The starting design is a nanobody modelled against bacterial 3-isopropylmalate dehydratase. All structures here are predictions, and every effect on binding comes from a calculation, not an experiment.

Target sequence: MKRLFKGKAWKFGDCLDSGNINGVMAGVDPEFHKKVQPGDIIVAGINFGMGSSSENAPRSLKDAGIAAVIAESISNIYLRTLINLGLPAIECSGISQVVEEGDELEVNLESGEVRNLSNGAARRFAPFSDGTIAILDKGGLIPFLRETLARDEV

Starting nanobody sequence: QVQLQESGGGLVQAGDSLRLSCAASGRTGGINLMGWFRQAPGKEREFVAASGLADAAADSVKGRFTISRNNAKNTVYLQMNSLKPEDTAVYYCVALEIKRDPETGELRVKSYWGQGTQVTVSS

This is the structural model for those sequences.
Amino acid sequence: MKRLFKGKAWKFGDCLDSGNINGVMAGVDPEFHKKVQPGDIIVAGINFGMGSSSENAPRSLKDAGIAAVIAESISNIYLRTLINLGLPAIECSGISQVVEEGDELEVNLESGEVRNLSNGAARRFAPFSDGTIAILDKGGLIPFLRETLARDEV
Amino acid sequence: QVQLQESGGGLVQAGDSLRLSCAASGRTGGINLMGWFRQAPGKEREFVAASGLADAAADSVKGRFTISRNNAKNTVYLQMNSLKPEDTAVYYCVALEIKRDPETGELRVKSYWGQGTQVTVSS
């Protein structure tokens, strides 16, 4: 897992629920699966992943090769589920004010910075804890546990 | 520095339930995650469930096993419902500390293991 990476932004709105997000944003744009490329970044407003939880919707984003979700706020269950799947989930205040669709973003998980390479703007977010970074480095919670503990003696 | 003690194993019939417990003692303040692995005879040790950022379980036990944690007691529980003969194994508790090396900045993982508790499910 790269801790510093670039990706093209796709901009979405507020209060997206599992029905909107499932099938790689199919509830918002049924054709998005034809548009998105691996390494692309989702940018959204407040309450990303609101309502009932489902692992299917976060997993659809992971399977599409989304590099990160960056939003004004993310529901607690989506935040944790995305990280457990190895997809950085970033709450970044003010991100929707400085990103337009198609902008190229650079994300630094160590420093907690999102830079918009298309317009020169930057926003900061609270850096991930060491435990979260360790999980993301291995591509999710289960791969992390399997790789970390595979060679331990009992 | 950390000792883990499992309890709650035993011999049961298919369809029964068991609840495993794992109590951590010693210097427990650095533990980031606790969980369960199991090892059946002749097989490799496999992940069962963990509690940390969020709870997770292996696909083979989803919907049947539930992990929970009592932080005040430094104890993690594995509630095992609808047990099958395939669940027969020694169940091990694990705890992880994740530390950043102050000289290199690298993340290092220290694992602590219990001695295991036998679960046997007869058909």
């Amino acid at each position: 897992m790269k801790r510093l990476f670039k990706g093209k932004a796709w901009k979405f709105g507020d209060c997206l629920d599992s029905g909107n997000i499932n099938g790689v944003m199919a509830g918002v744009d049924p054709e998005f699966h034809k548009k998105v490329q691996p390494g692309d970044i989702i940018v959204a407003g407040i309450n990303f992943g609101m309502g009932s939880s489902s692992e299917n919707a976060p997993r659809s984003l992971k399977d599409a090769g989304i590099a990160a979700v960056i939003a004004e706020s993310i529901s607690n269950i989506y935040l944790r589920t995305l990280i457990n799947l190895g997809l950085p989930a970033i709450e970044c205040s003010g991100i929707s004010q400085v990103v337009e669709e198609g902008d190229e973003l650079e994300v630094n998980l160590e420093s907690g910075e999102v830079r918009n390479l298309s317009n020169g703007a930057a926003r900061r977010f609270a850096p991930f804890s060491d435990g979260t970074i360790a999980i993301l480095d291995k591509g999710g919670l289960i791969p992390f546990l399997r790789e970390t503990l595979a060679r331990d003696e009992v | 520095q950390v000792q883990l003690q499992e309890s709650g194993g035993g011999l049961v019939q298919a369809g029964d339930s068991l609840r495993l417990s794992c109590a951590a003692s010693g210097r427990t303040g650095g533990i980031n995650l606790m969980g369960w692995f199991r090892q059946a005879p002749g097989k490799e040790r496999e992940f069962v469930a963990a509690s940390g950022l969020a709870d997770a379980a292996a696909d083979s036990v989803k919907g049947r096993f539930t992990i929970s944690r009592n932080n005040a007691k430094n104890t993690v529980y594995l509630q095992m419902n609808s047990l099958k003969p395939e669940d027969t194994a020694v169940y091990y508790c694990v705890a992880l500390e994740i530390k950043r090396d102050p000289e290199t900045g690298e993340l290092r993982v220290k694992s602590y293991w219990g001695q295991g508790t036998q679960v046997t499910v007869s058909s």

Residues are numbered sequentially along each chain, not by an antibody scheme. The nanobody's framework and CDR3 cover a hydrophobic target helix bearing I142, F144, L145 and L149. CDR3 also reaches the target helix running from D130 to I135, while CDR2 lies against target R80 and I83. At the edges, binder R45 hydrogen-bonds to the backbone of target L149 and D152, and binder K62 forms a salt bridge with target E55. Each step mutates the running best, initially this design, and is compared with it.

## Step 1: L33I

Q: Binder L33, in CDR1, rests against target L145. What does L33I do?

A: The modelled interaction gets stronger, and L33I enters the running best. I33 meets target F144 instead, while binder L96 picks up target L145 and binder A56 reaches target I142. Branching nearer the backbone probably lets these hydrophobic groups fit together better.

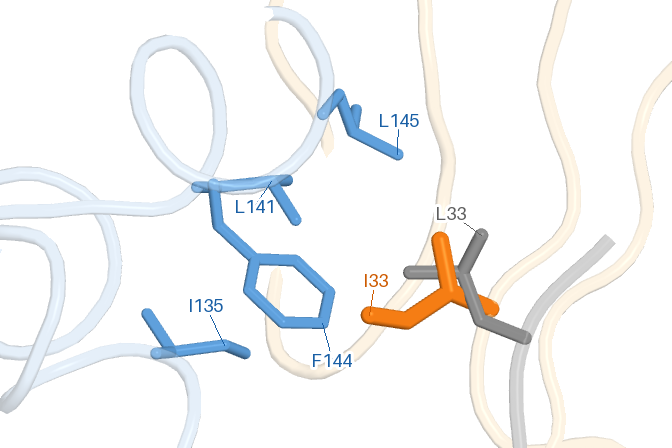
L33I beside target L141, F144 and L145, with the old side chain gray, the new one orange and target residues blue. Only one of the repeated predictions is pictured each time, with dashes for its possible hydrogen bonds; only those that persist from model to model count as bonds in the text.

## Step 2: R100G

Q: In CDR3, R100 forms a salt bridge with target D130 but also sits near the like-charged target R3. How does R100G fare?

A: The ranking hardly moves, so R100 stays. G100 hydrogen-bonds to D130 through its backbone, and binder I98 now touches D130 too. Losing an attraction and a repulsion together may roughly cancel out.

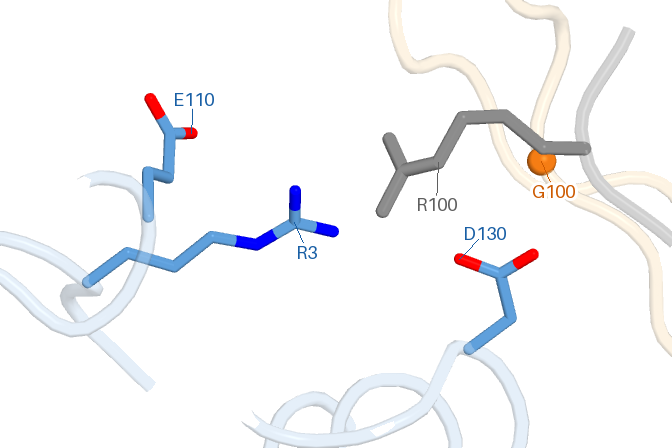
R100G with target R3, E110 and D130.

## Step 3: L107I

Q: CDR3 residue L107 lies across target D130, I133 and A134. What follows from L107I?

A: The design ranks higher and becomes the running best. Of those partners, I107 keeps only A134, and binder R100 no longer nestles against D130. The contacts do not explain the gain, though isoleucine may suit the loop's shape.

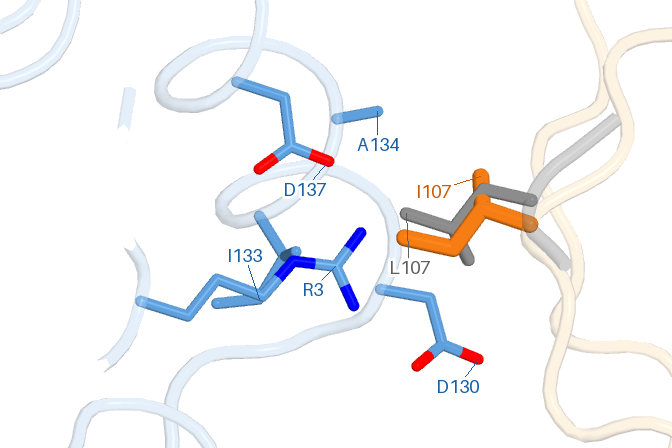
L107I with target D130, I133 and A134.

## Step 4: A54L and A57V

Q: In CDR2, A54 touches target R80 and makes a backbone hydrogen bond to target N84, while A57 grazes target I142. What happens with A54L and A57V together?

A: The predicted effect is negative, and neither is kept. L54 contacts R80 and T81 but lacks the hydrogen bond, and V57 still only brushes I142. Binder L96 and W113 lose their contacts with target L145 and V154, respectively. Added bulk may shift the binder, but this pair cannot show which mutation is responsible.

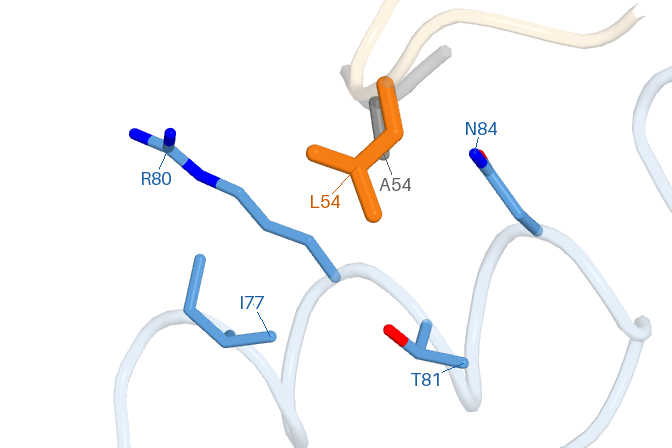
A54L with target R80, T81 and N84.

## Step 5: A54L

Q: With A54 again against target R80 and bonded to N84, what does A54L do alone?

A: It scores below the running best and is dropped. L54 touches R80 and N84 without the hydrogen bond. Farther off, binder R45 loses its bonds to the target backbone, and binder L96 leaves target L145. Leucine seems too bulky for this polar spot to accept without adjustments elsewhere.

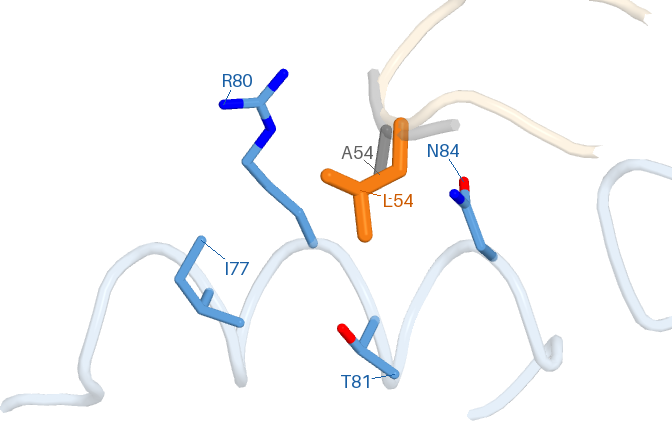
A54L alone, beside target R80, T81 and N84.

## Step 6: A56V

Q: A56, also in CDR2, sits against target I142. How does A56V compare?

A: The variant is a poorer predicted binder, so A56 remains. V56 keeps I142 and adds target L141, which leaves the decline unexplained by contacts. A branched side chain might strain the loop.

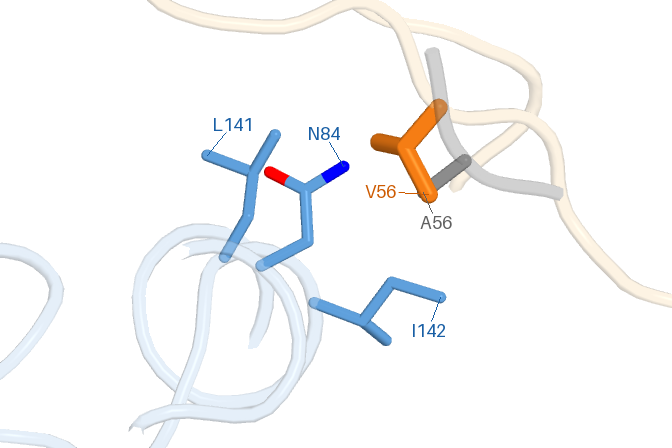
A56V with target N84, L141 and I142.

## Step 7: G52F and A54L

Q: CDR2 residue G52 has no lasting contact with the target, and A54 meets target R80 and N84. What comes of combining G52F with A54L?

A: The pair ranks about level with the running best and is not adopted. F52 lies against target G131, T132, I135 and L141, and its backbone bonds to N84. L54 touches R80 and T81 and retains its own bond to N84. Since A54L alone is unfavorable, the ring probably compensates by covering a largely nonpolar patch.

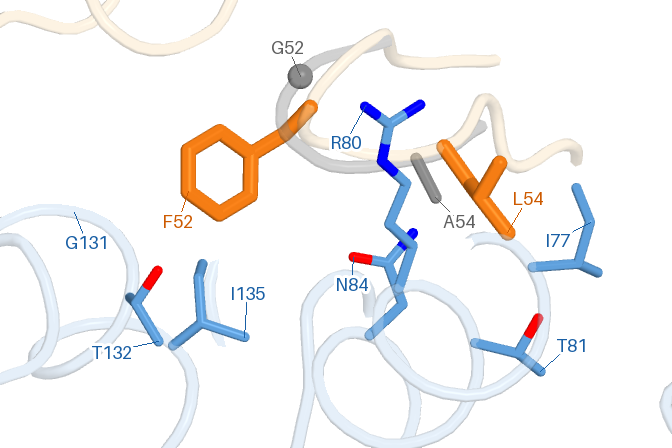
G52F and A54L with target R80, T81, N84, G131, T132 and I135.

## Step 8: I98L

Q: I98, in CDR3, spans target G131, A134 and F144. What is the effect of I98L?

A: The modelled interaction gets weaker, and I98 is retained. L98 holds G131 and F144 but loses A134. Isoleucine's shape appears to fit better between the two target helices.

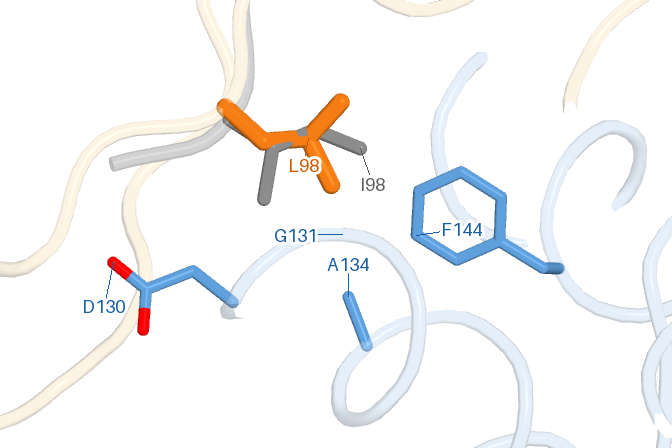
I98L with target G131, A134 and F144.

## Step 9: I98N

Q: Starting again from I98 against target G131, A134 and F144, where does I98N rank?

A: It ranks far lower and is discarded. N98 only skims D130, G131 and A134, and loses F144. Binder R100 also gives up its backbone hydrogen bond to target D130. A polar amide is probably a poor substitute for hydrocarbon on this nonpolar surface.

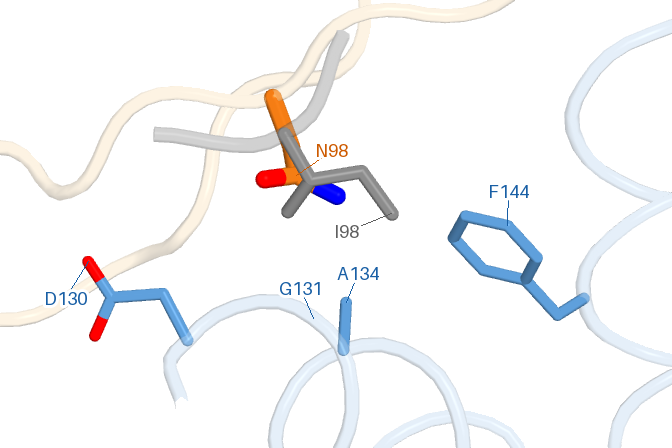
I98N with target D130, G131, A134 and F144.

## Step 10: I33F

Q: Binder I33 leans on target F144. What does I33F bring?

A: The predicted effect is negative, so I33 stays. F33 contacts target I135 instead of F144. Despite new CDR3 contacts with target D130 and R3, binder F37 loses target L145, A54 loses its bond to target N84, and A56 loses target I142. The ring may be too large, displacing its neighbors.

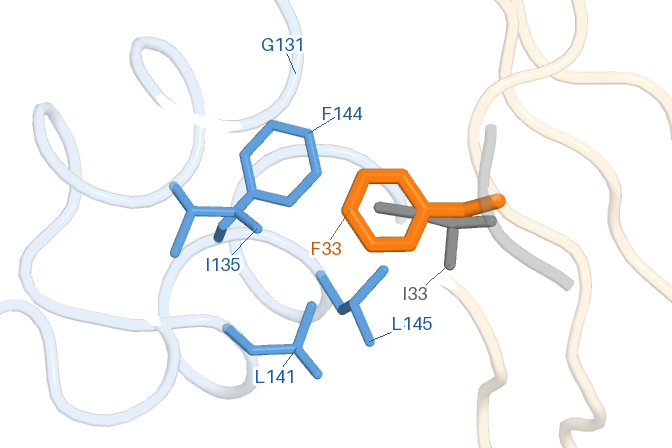
I33F with target I135, F144 and L145.

## Step 11: I33M and L96T

Q: I33 touches target F144, and CDR3 residue L96 touches target F144, L145 and L149. How do I33M and L96T fare together?

A: This design scores far below the running best, and both are rejected. M33 moves to L145, while T96 has just a glancing contact with target T148. Binder R45 loses its bond to target D152. The smaller, more polar threonine plausibly leaves the hydrophobic helix poorly covered, but the two effects cannot be separated.

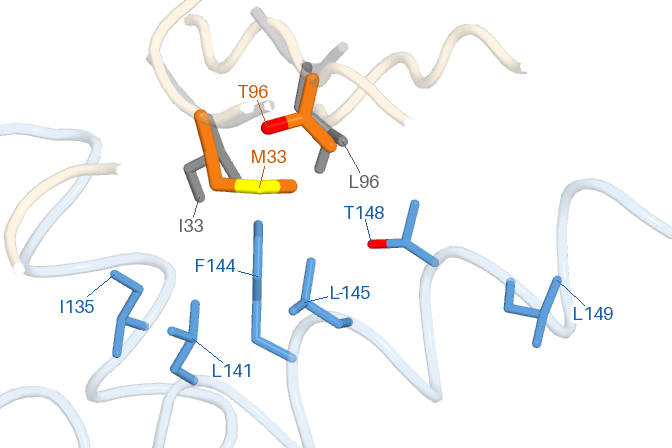
I33M and L96T with target F144, L145, T148 and L149.

## Step 12: A50M

Q: A50, in CDR2, makes only faint contact with target L141 and L145. What does A50M change?

A: The modelled interaction gets much weaker, and A50 is kept. M50 merely grazes L145. Binder I33 loses target F144, and binder R45 loses its bonds to target L149 and D152. There seems to be little room here, so a long side chain may disturb the surrounding fit.

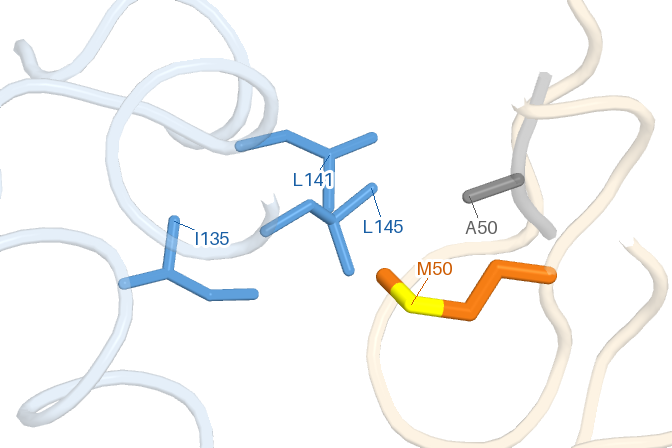
A50M with target I135, L141 and L145.

## Step 13: G52F and R108V

Q: Neither G52 in CDR2 nor R108 in CDR3 touches the target consistently. What results from G52F with R108V?

A: The design is a better predicted binder, and both mutations join the running best. F52 covers target G131, T132, I135 and L141, while V108 makes no stable contact. Binder I33 gains target L145, and binder L53 trades target I135 for R80. The ring is the likelier contributor, although neither mutation is tried alone.

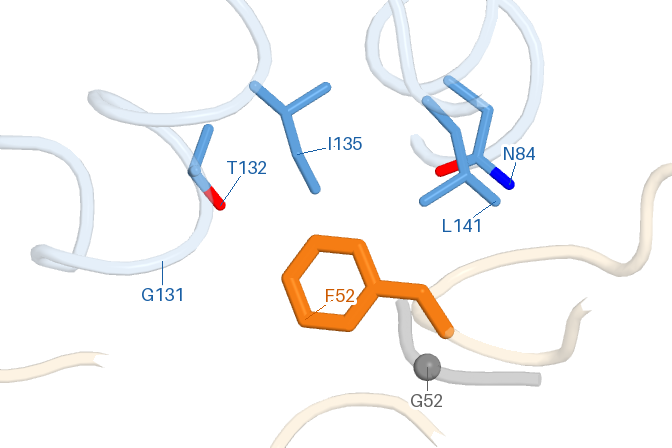
G52F with target G131, T132, I135 and L141.

## Step 14: I33L

Q: With F52 present, binder I33 contacts target L141, F144 and L145. What happens on returning to leucine with I33L?

A: The design ranks lower, so isoleucine stays. L33 retains only L145, binder F52 loses target L141, and binder L96 loses target L145. As in step 1, isoleucine seems to help its neighbors settle against the helix.

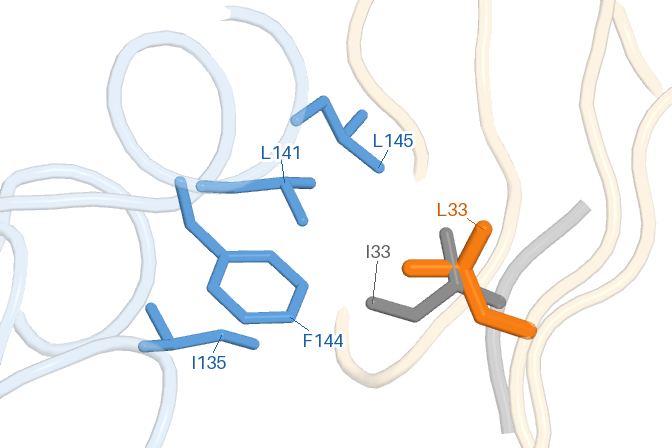
I33L with target L141, F144 and L145.

## Step 15: F52Q

Q: Binder F52 lies on target G131, T132, I135 and L141. How does F52Q compare?

A: The predicted effect is strongly negative, and F52 remains. Q52 keeps only I135. A flexible, polar side chain apparently cannot replace the ring's broad nonpolar face, which supports a role for F52 in step 13.

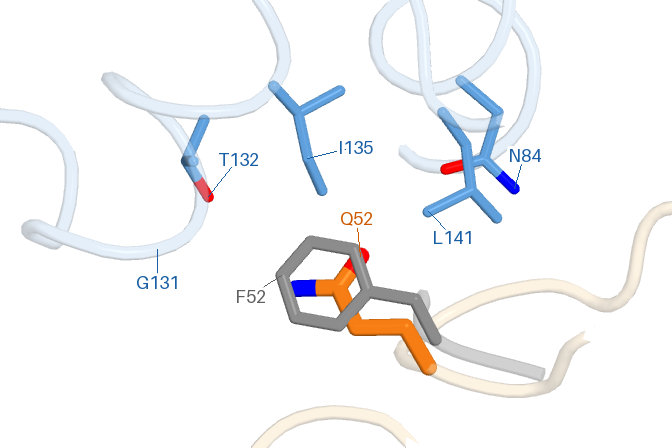
F52Q with target G131, T132, I135 and L141.

## Step 16: K99Y

Q: CDR3 residue K99 only brushes target D130. What does K99Y do?

A: The predicted interaction is essentially unchanged, and K99 stays. Y99 is just as marginal against D130, and binder R100 loses its backbone bond to that residue. The side chain at 99 probably contributes little to the interface.

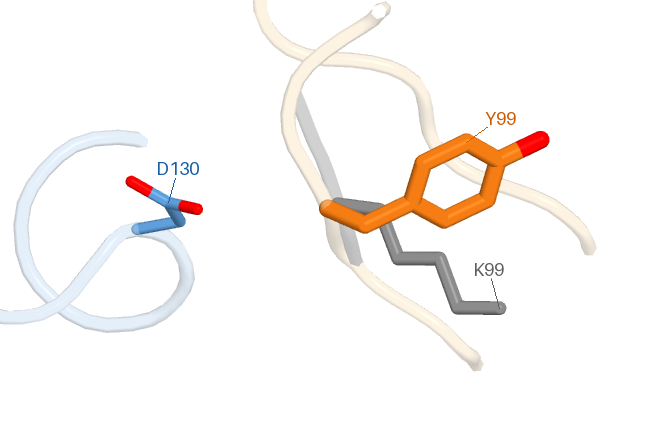
K99Y with target D130.

## Step 17: A50P

Q: Binder A50 sits at the fringe of target L141 and L145. What follows from A50P?

A: The variant is a much poorer predicted binder and is set aside. P50 presses on L141, and binder L53 and I107 gain contacts, but I33 loses target F144 and L145, and R45 loses its bond to target L149. Like methionine, proline seems to upset the fit around position 33, and it may also distort the backbone.

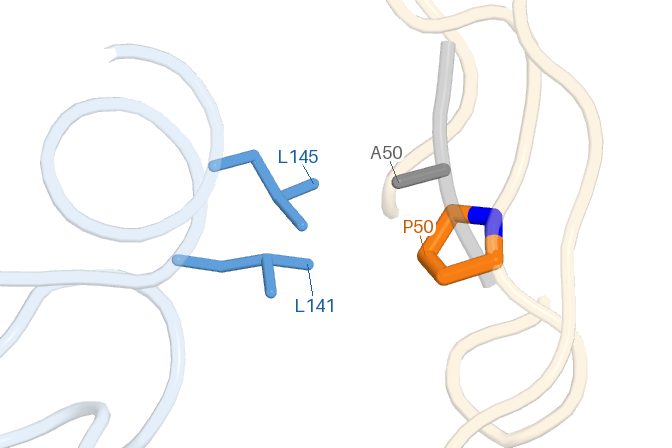
A50P with target L141 and L145.

## What this target wants

The best design overall carries L33I, G52F, L107I and R108V. It ranks far above the start, and its interface is predicted with confidence.

Final nanobody sequence: QVQLQESGGGLVQAGDSLRLSCAASGRTGGINIMGWFRQAPGKEREFVAASFLADAAADSVKGRFTISRNNAKNTVYLQMNSLKPEDTAVYYCVALEIKRDPETGEIVVKSYWGQGTQVTVSS

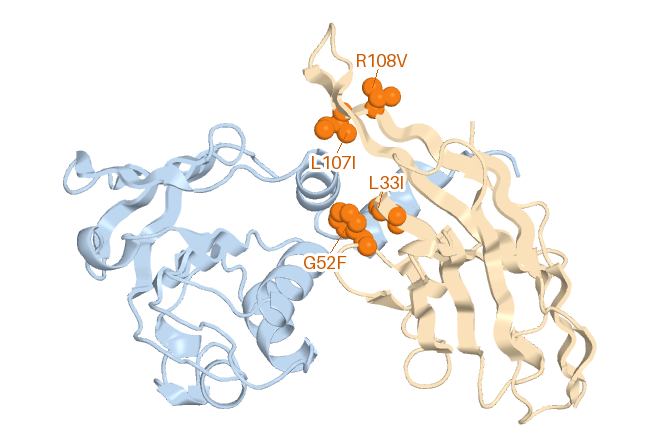
The whole final complex, with the target pale blue, the binder pale orange and side chains that differ from the start as orange spheres.

The predictions favor well-fitted hydrophobic coverage of the target helix from L141 to L149 and the neighboring surface from G131 to I135. On the binder, that means isoleucine at 33 and 98 and phenylalanine at 52. Leucine at 96 also looks important, though it is changed only alongside another mutation. Isoleucine is preferred to leucine at 107, for unclear reasons.

Binder F37, F47, V94, V109 and W113 complete the modelled hydrophobic face, with polar links from R45 and K62, but none of these is varied. The tested replacements of K99 and R100 make little predicted difference, and V108 has no demonstrated role of its own.

The predictions also favor keeping alanine at binder positions 50, 54 and 56. They argue against extra bulk there, proline at 50, leucine or phenylalanine at 33, leucine at 98, and polar amides at 52 or 98. A new contact appears most useful when it leaves the surrounding fit intact.